Designing a minibinder against mitochondrial inner membrane protease subunit 2 from Pucciniales

Target sequence: MKDISNSMKNERTYSLVQINGLSMQPTLNPNTSKLKKDIIIINNHQKTFKKGDLVLLYHPSDPKILLSKRIIGLEGDIIKPIQPHKDSFVRIPLGYCWIEGDDPFHSQDSNTFGPIPIGLISSKLEIIIYPFN

Starting binder: MYHEIEQTETERELVSLIVEFAKENGIDPLEFFKILAKMIFDGEKGESPEEVLEEFDKFLEKYKSKDPKLKERLKKLFYKFVKEVLGLE

In silico complex, binder last:
């Protein structure tokens, strides 16, 4: 858990960031041959979320890692994971969500580590700006 | 340290000033960001970067600023952003 005073010192509601990962293809970074990555307006003060939202979140096992994923499920939802060794359904606990990358070949997400506390979400992706070409 | 995101100082300052500009005009900053995204998207459809910059100048003229240097600084940052970050020349 990060100290709130440290993690929130910037206090900007909106930031413009580049996304470097491939786990959200084709939604983000669809052209892997380009050197430049998609540029995104993010909302750092979003406190409520809906299914389908694109979010940045801290990795549940390593707070130094920041991931981009899509919210697939929220508390009370029942999800059937896409896992090779599991056929059971998961009910999402209170205060948790289920996140997945849009590219199953490049995504480590809730199918790997289960539901995550919604408090790990740092930002909502608001506007995706695709690079020219 | 593993990072899926990056941001430049130009991007950081540009966003900050767009937020300030929007608030001065009583407008939700997200609406201004949508306008900027459309300008860039239209430019990416094979239009010229000069047209993106011209549209930004028109955007600046449409709205007021309490600090006359705010628009000047926004113009410089946006021009730098278009040329250096988006790779448009």
């Amino acid at each position: 858990m990060k100290d709130i005073s440290n993690s929130m010192k910037n206090e900007r509601t909106y930031s413009l960031v580049q996304i470097n990962g491939l786990s959200m293809q084709p939604t983000l970074n669809p052209n892997t041959s380009k050197l430049k990555k998609d540029i995104i307006i993010i909302n750092n003060h979003q406190k409520t979320f809906k299914k389908g939202d694109l979010v940045l979140l801290y990795h549940p096992s390593d707070p130094k890692i920041l991931l981009s994923k899509r919210i697939i499920g929220l508390e009370g939802d029942i999800i059937k994971p896409i896992q090779p060794h599991k056929d059971s359904f998961v009910r999402i606990p209170l205060g948790y969500c289920w996140i997945e990358g849009d590219d199953p070949f490049h995504s480590q997400d809730s199918n790997t580590f289960g539901p995550i506390p919604i408090g790990l979400i740092s930002s909502k992706l608001e506007i995706i700006i695709y690079p020219f070409n | 340290m593993y990072h899926e995101i990056e941001q430049t100082e130009t991007e950081r300052e540009l966003v900050s000033l767009i937020v300030e500009f929007a608030k001065e005009n009583g407008i939700d900053p997200l609406e201004f960001f949508k306008i900027l995204a459309k300008m860039i998207f239209d430019g990416e459809k094979g239009e010229s970067p000069e047209e993106v910059l011209e549209e930004f100048d028109k955007f600046l003229e449409k709205y007021k600023s309490k600090d006359p240097k705010l628009k000047e600084r926004l113009k410089k940052l946006f021009y730098k952003f278009v040329k250096e970050v988006l790779g448009l020349e």

Every structure and binding effect described here is a computed prediction, and none has been measured.

1. Problem: Is predicted binding better with aspartate in place of the binder's Glu4 and phenylalanine in place of its Leu30? Solution: No, it is far worse. In the starting design, loop residue Glu4 hydrogen-bonds to the target's Asn20 and Ser68, while Leu30, on helix 2, rests against target Tyr14, Glu126 and Ile127. The variant cannot be placed reliably on the target, and either replacement could be responsible. The starting design remains the incumbent, the best so far.

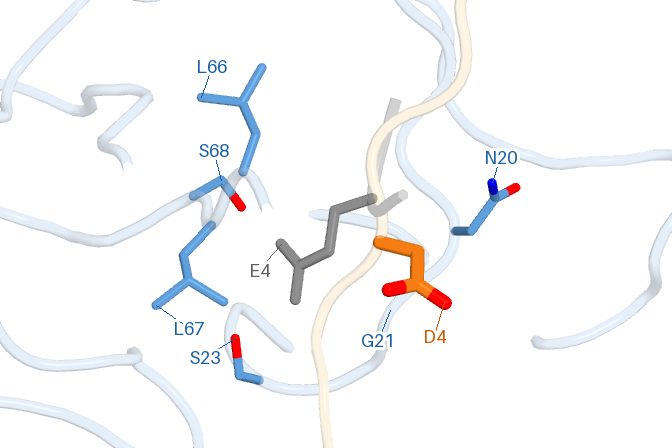
Aspartate in place of Glu4 near target Asn20, Leu67 and Ser68, with the old side chain gray, the new one orange and target residues blue. Only one of the repeated predictions is pictured each time, with dashes for its possible hydrogen bonds; the text follows the consensus of the predictions, so the two can differ.

2. Problem: Would you expect phenylalanine in place of Ile40, on binder helix 2, to push affinity up or down? Solution: Down, by prediction. Ile40 lies against the target's Ile129, whereas phenylalanine finds no lasting partner. Binder Phe41 takes up Ile129, but Glu44 and Leu88 lose target Phe132. A rigid ring may fit here less well than a branched aliphatic side chain. The incumbent stays.

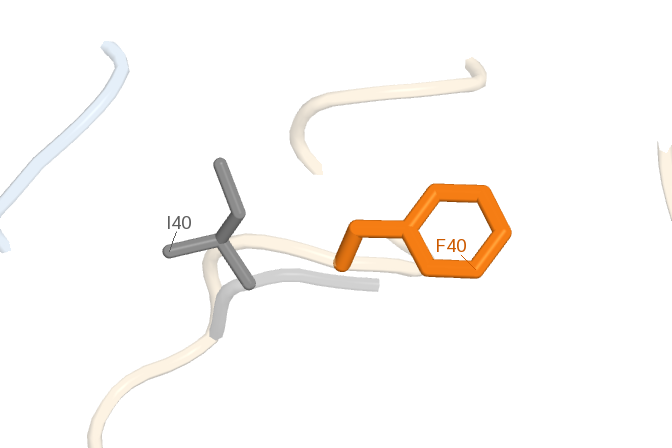
Phenylalanine in place of Ile40, with the old binder laid onto the new pose and no target residue close enough to draw.

3. Problem: Is glycine in place of Ala37, also on helix 2, expected to be affinity-enhancing or affinity-reducing? Solution: Expected to be enhancing. Alanine only grazes target Ile127 and Ile129, and glycine only grazes Ile129 and Phe132, but the binder shifts. Its Lys38 and Phe41 reach Phe132 and its Glu44 hydrogen-bonds to target Tyr130, although Ile40, Glu44 and Leu88 give up earlier packing. Removing the methyl group perhaps lets the helix settle differently. This variant becomes the incumbent.

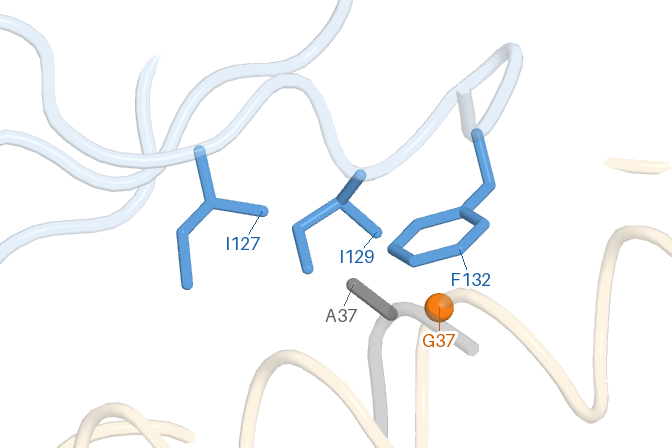
Glycine in place of Ala37, with target Ile127, Ile129 and Phe132.

4. Problem: Does modelled binding improve with lysine in place of Leu86, on binder helix 4? Solution: No, it gets worse. Neither side chain holds a stable contact with the target here. Far along the chain, binder Glu4 loses target Leu67 and Ser68, while Ile40 and Phe41 gain target Tyr130 and Pro131. A charge may disturb nonpolar packing around helix 4, but the local contacts do not explain the result. Leu86 stays.

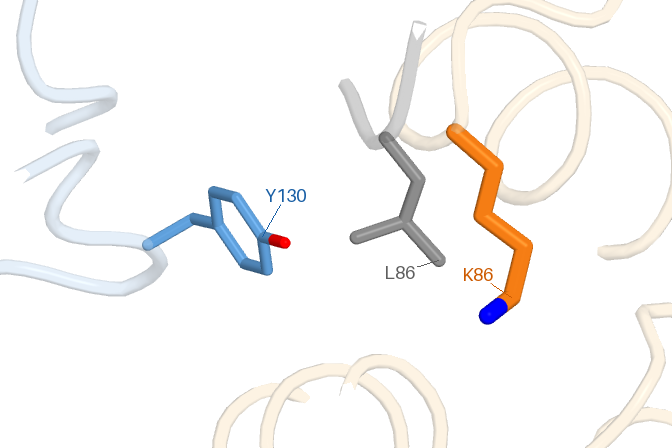
Lysine in place of Leu86, with target Tyr130.

5. Problem: Which way does serine in place of Asp28, in the loop before binder helix 2, move predicted affinity? Solution: Neither way, it seems. Aspartate just brushes the target's Tyr14, and serine makes no persistent contact. Binder Glu4 also loses its hydrogen bond to the backbone of target Ser68, at no evident cost. The charge at this peripheral position appears to matter little, and the incumbent is kept.

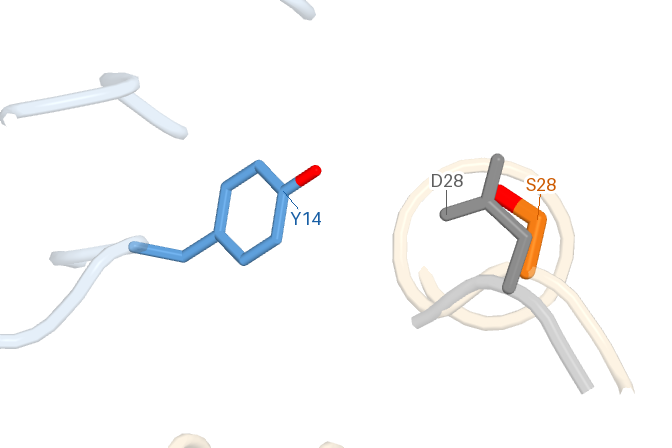
Serine in place of Asp28, with target Tyr14.

6. Problem: Should methionine in place of Glu6, in the binder's opening loop, enhance or reduce affinity? Solution: It is predicted to enhance it. Glu6 pairs backbone to backbone with target Gln18, while methionine only skims Leu16, Val17 and Gln18. The loop rearranges: binder His3 gains target Ile19 and a hydrogen bond to the Asn20 backbone, as Glu4 lets go of Asn20, Leu67 and Ser68. The benefit may come from that rearrangement or from shedding a negative charge. Met6 joins Gly37 in the incumbent.

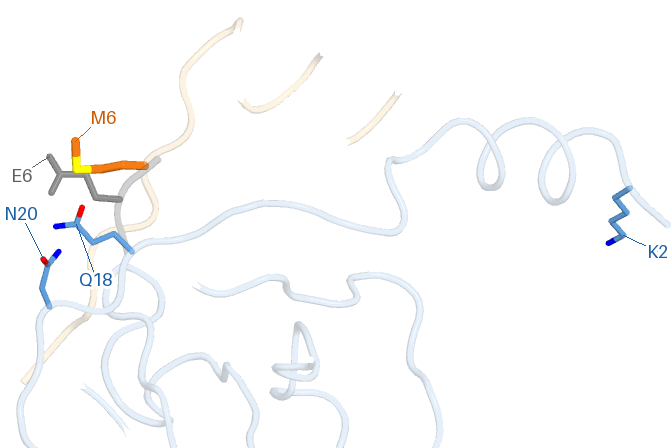
Methionine in place of Glu6, with target Lys2, Gln18 and Asn20.

7. Problem: Is binding expected to be better with tyrosine in place of Phe81, on binder helix 4, or not? Solution: Not better; far worse. Both rings lie against target Leu16, but the binder shifts, and new hydrogen bonds from its Met6 and Glu11 to target Gln18 do not rescue it. Tyrosine adds only a hydroxyl, so a plausible cause is the cost of burying a polar group in nonpolar surroundings. Phe81 is retained.

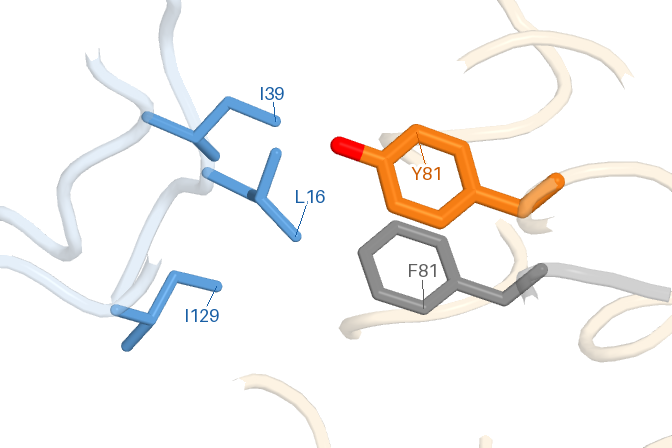
Tyrosine in place of Phe81, with target Leu16, Ile39 and Ile129.

8. Problem: Does predicted affinity go up or down when the binder takes phenylalanine in place of Tyr2, leucine in place of Glu4 and tyrosine in place of Lys38? Solution: Down. Phe2 trades target Ile65 for a broad patch including Ile19, Leu56 and Leu66, and Leu4 meets Val17 and Leu66 where glutamate made only glancing contact. On helix 2, however, Tyr38 loses lysine's hold on target Phe132, and binder Phe41 loses it too. That may outweigh the loop's added packing, though the replacements cannot be judged separately. None is kept.

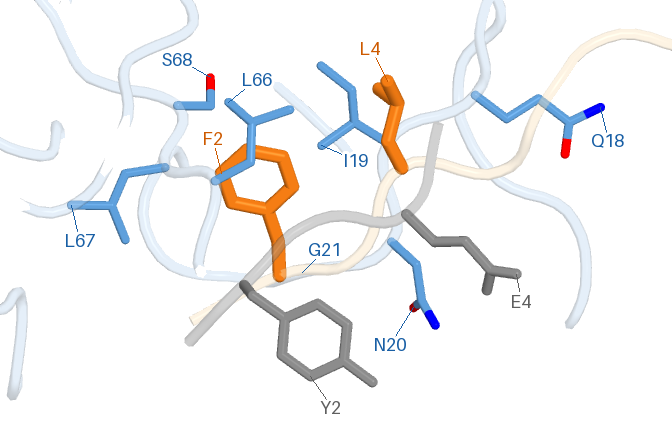
Phenylalanine in place of Tyr2 and leucine in place of Glu4, near target Ile19, Asn20, Leu66 and Leu67.

9. Problem: What is expected of aspartate in place of Glu4, isoleucine in place of Val15 and phenylalanine in place of Leu86, all in one binder? Solution: A large reduction in affinity. Position 4 stays at the fringe of target Gln18 and Asn20, and Ile15, on helix 1, keeps valine's contacts with Tyr14 and Leu16. Phe86 gives up the contact leucine now makes with target Tyr130 and merely grazes Lys36. These modest changes do not account for so large a drop. The incumbent stands.

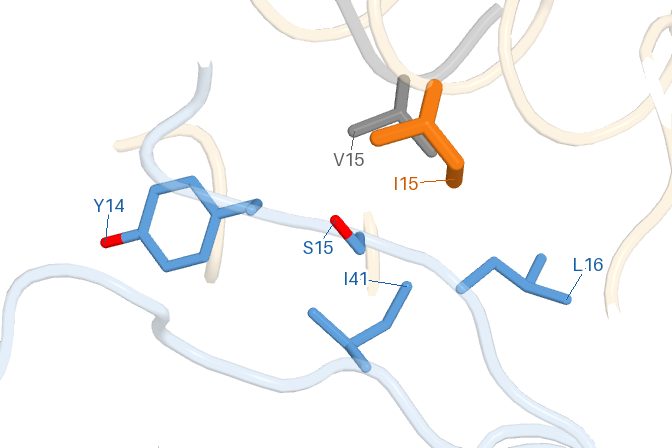
Isoleucine in place of Val15, with target Tyr14, Ser15, Leu16 and Ile41.

10. Problem: Is predicted binding better after putting alanine in place of the binder's Phe81? Solution: No, it is worse. The ring reaches target Leu16, and alanine's methyl group falls short. Taken with the tyrosine variant, this suggests that the position needs both bulk and a wholly nonpolar side chain, with the hydroxyl apparently costing more than the gap. The incumbent keeps Phe81.

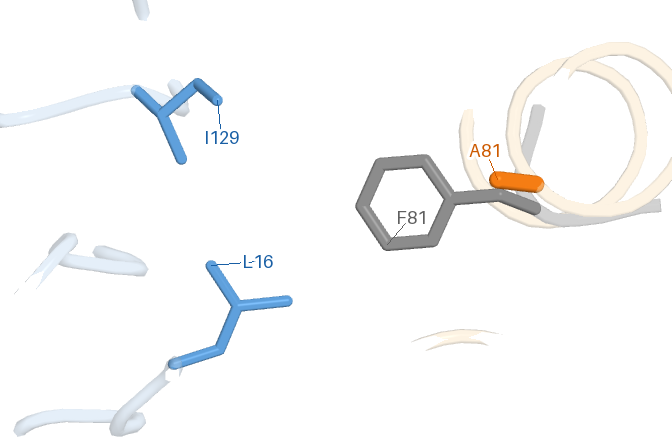
Alanine in place of Phe81, with target Leu16 and Ile129.

11. Problem: In your view, does arginine in place of Lys34, on binder helix 2, raise or lower affinity? Solution: Neither, according to the prediction. Both side chains lie along target Ile127 and Phe132, and both offer a long aliphatic stem with a positive tip, which probably makes them interchangeable. Binder His3 loses its hydrogen bond to target Asn20 without apparent penalty. Lysine stays.

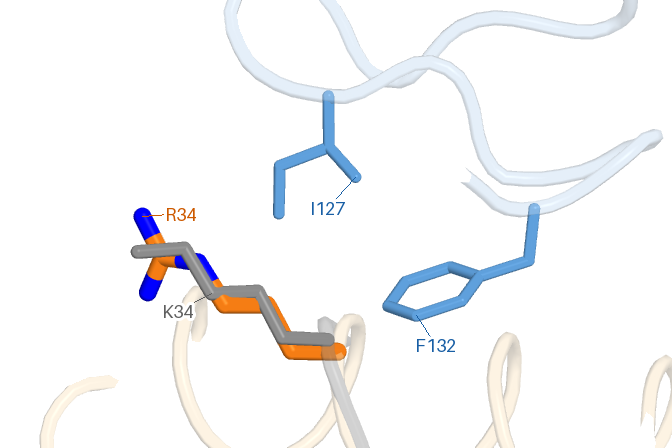
Arginine in place of the binder's Lys34, with target Ile127 and Phe132.

12. Problem: Is a binder with alanine in place of Met1, valine in place of Leu30 and tyrosine in place of Phe33 expected to have enhanced or reduced affinity? Solution: Greatly reduced. Met1 hardly meets target Leu67, but Leu30 and Phe33 together cover target Tyr14, with Leu30 also on Ile127 and Phe33 on Ile41. No dependable binding arrangement emerges for the variant. Shortening one side chain and adding a hydroxyl to its neighbour may spoil this nonpolar patch, though no replacement is isolated. The incumbent holds.

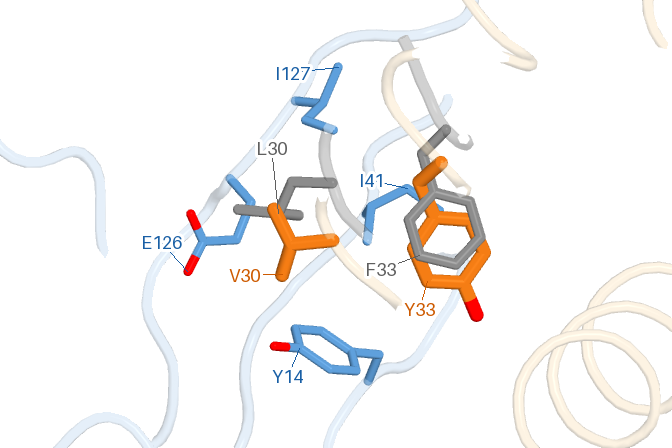
Tyrosine in place of Phe33 and valine in place of Leu30, with target Tyr14, Ile41, Glu126 and Ile127.

13. Problem: With glutamate in place of the binder's Gln7 and methionine in place of its Glu11, is modelled binding better or not? Solution: Better, yes. Where Gln7 only brushed target Leu16, Glu7 forms a salt bridge with the target's Arg12 and lies against Val17. Met11, on helix 1, keeps Leu16 and adds Ile39. The binder shifts, and its Glu4 regains backbone pairing with target Asn20. An acid facing a base and a nonpolar chain facing nonpolar residues both make chemical sense, but neither can take sole credit. Both enter the incumbent.

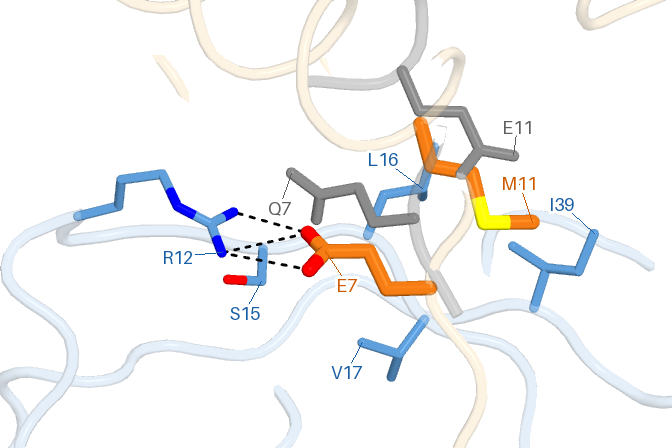
Glutamate in place of Gln7 and methionine in place of Glu11, with target Arg12, Leu16, Val17 and Ile39.

14. Problem: Would lysine in place of Pro29, at the start of binder helix 2, push affinity up or down? Solution: Down, as computed. Lysine still touches target Tyr14, as proline does, while binder Met6 loses its packing against Gln18. The contacts say little about the cause. Proline's rigid ring may steady the start of the helix and sit better against an aromatic ring than a flexible, charged chain. Pro29 remains.

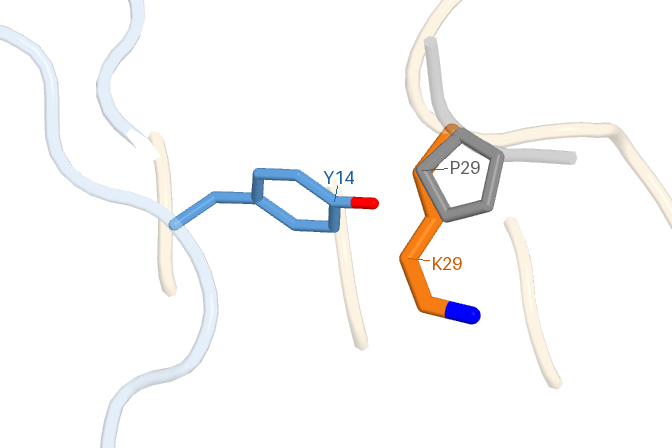
Lysine in place of Pro29, with target Tyr14.

15. Problem: Taken together, are glycine in place of Met6, proline in place of the binder's Arg12 and tyrosine in place of Leu30 expected to enhance or reduce affinity? Solution: To reduce it sharply. In the incumbent, Met6 pairs with target Gln18, binder Arg12 sits close to the like-charged target Arg12, and Leu30 meets target Tyr14, Glu126 and Ile127. The variant's position on the target is too uncertain to read contacts from. Glycine could loosen the loop, proline could distort helix 1, and tyrosine could crowd Leu30's site. All are discarded.

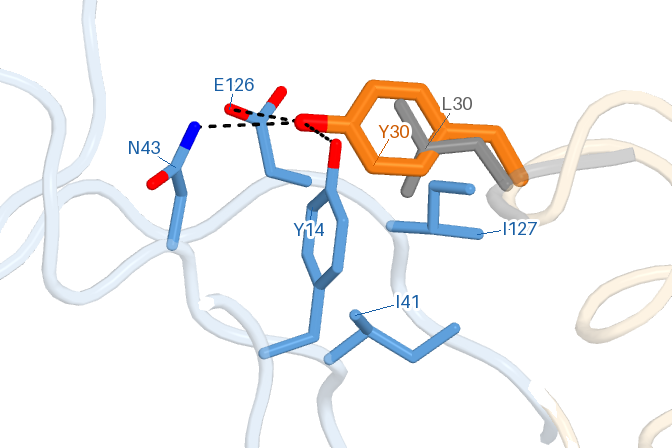
Tyrosine in place of Leu30, with target Tyr14, Ile41, Glu126 and Ile127.

16. Problem: Does predicted binding improve when the binder carries lysine in place of Met6, alanine in place of Gly37 and tyrosine in place of Phe41? Solution: Yes, it does. Lys6 keeps the backbone pairing with target Gln18 but not methionine's packing, Ala37 lightly touches Ile127 and Ile129, and Tyr41 leaves Phe132. Binder Ile40 now meets target Ile129 and Phe132, and Glu44 swaps its hydrogen bond to Tyr130 for a salt bridge with the target's Lys34. Helix 2 seems to settle into a better fit, so glycine's earlier advantage may depend on its surroundings. All three are carried forward, with their separate effects unknown.

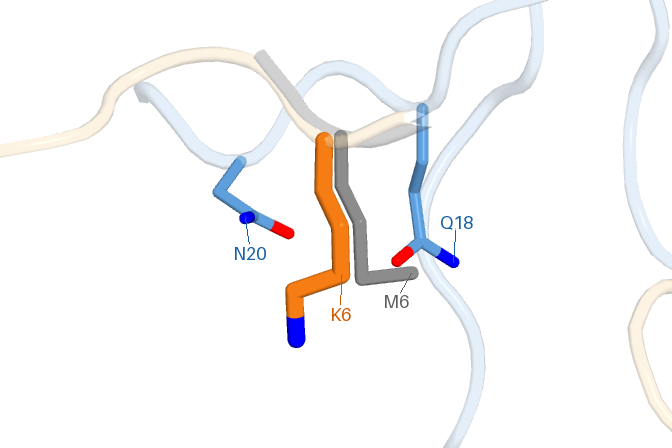
Lysine in place of Met6, with target Gln18 and Asn20.

17. Problem: Where does predicted affinity go with phenylalanine in place of the binder's Tyr2, isoleucine in place of Met11 and histidine in place of Glu84? Solution: Far down. Position 2 stays marginal, drifting from target Ile65 to Asn20. Ile11 keeps Leu16 but loses Val17, and His84, on helix 4, lacks the hydrogen bond that Glu84's backbone makes to target Lys36. The binder shifts, and its Glu4 and Lys6 lose their backbone pairing with Asn20 and Gln18. That unzipping may explain the drop, though its trigger is unclear. The incumbent is unchanged.

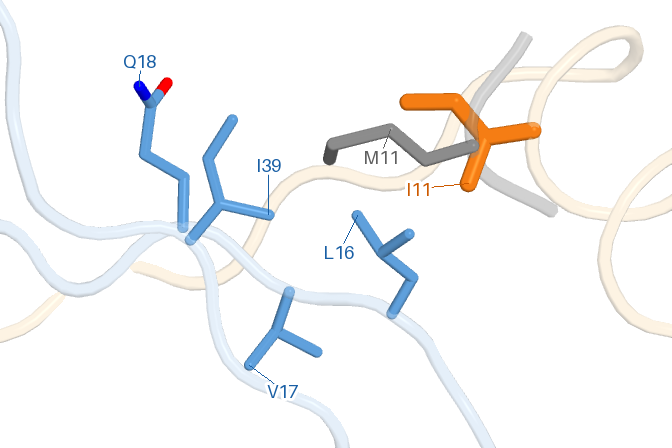
Isoleucine in place of Met11, with target Leu16, Val17, Gln18 and Ile39.

The best design overall is variant 16, which has a confidently modelled interface and is predicted to bind far better than the starting binder. It carries lysine in place of Glu6, glutamate in place of Gln7, methionine in place of Glu11 and tyrosine in place of Phe41, with position 37 back to alanine.

Final binder: MYHEIKETETMRELVSLIVEFAKENGIDPLEFFKILAKMIYDGEKGESPEEVLEEFDKFLEKYKSKDPKLKERLKKLFYKFVKEVLGLE

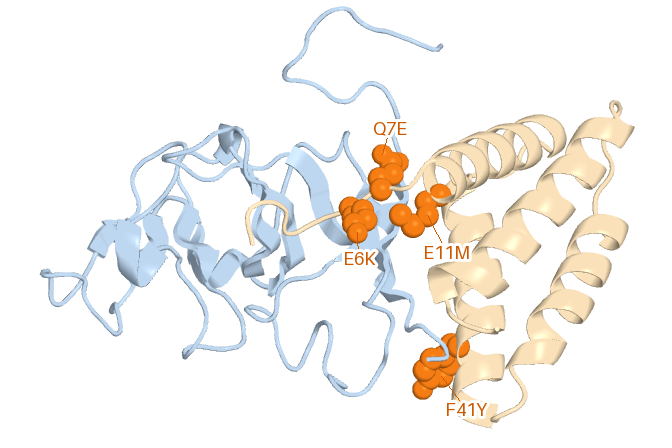
The whole final complex, with the target pale blue, the binder pale orange and the side chains that differ from the start as orange spheres.

The predictions favor a binder that covers the target's nonpolar strands. Binder Met11, Val15 and Phe81 surround target Leu16, and position 81 does best with a large ring that has no hydroxyl. Binder Pro29, Leu30 and Phe33 cover target Tyr14, with proline preferred to lysine at 29. Aliphatic Ile40 and Leu86 meet target Ile129 and Phe132, while either lysine or arginine serves at binder position 34 against target Ile127.

Around that core, the favored design pairs the backbone of binder positions 4 and 6 with target Asn20 and Gln18, and sets Ile5 against target Ile19, Leu56 and Leu66. Its acidic Glu7 and Glu44 face the target's Arg12 and Lys34, and position 37 stays small.

The predictions argue against tyrosine or alanine at binder position 81, phenylalanine at 40 and lysine at 86. They also suggest caution with Leu30: every variant that replaces it loses a reliable fit to the target, although each carries other replacements too.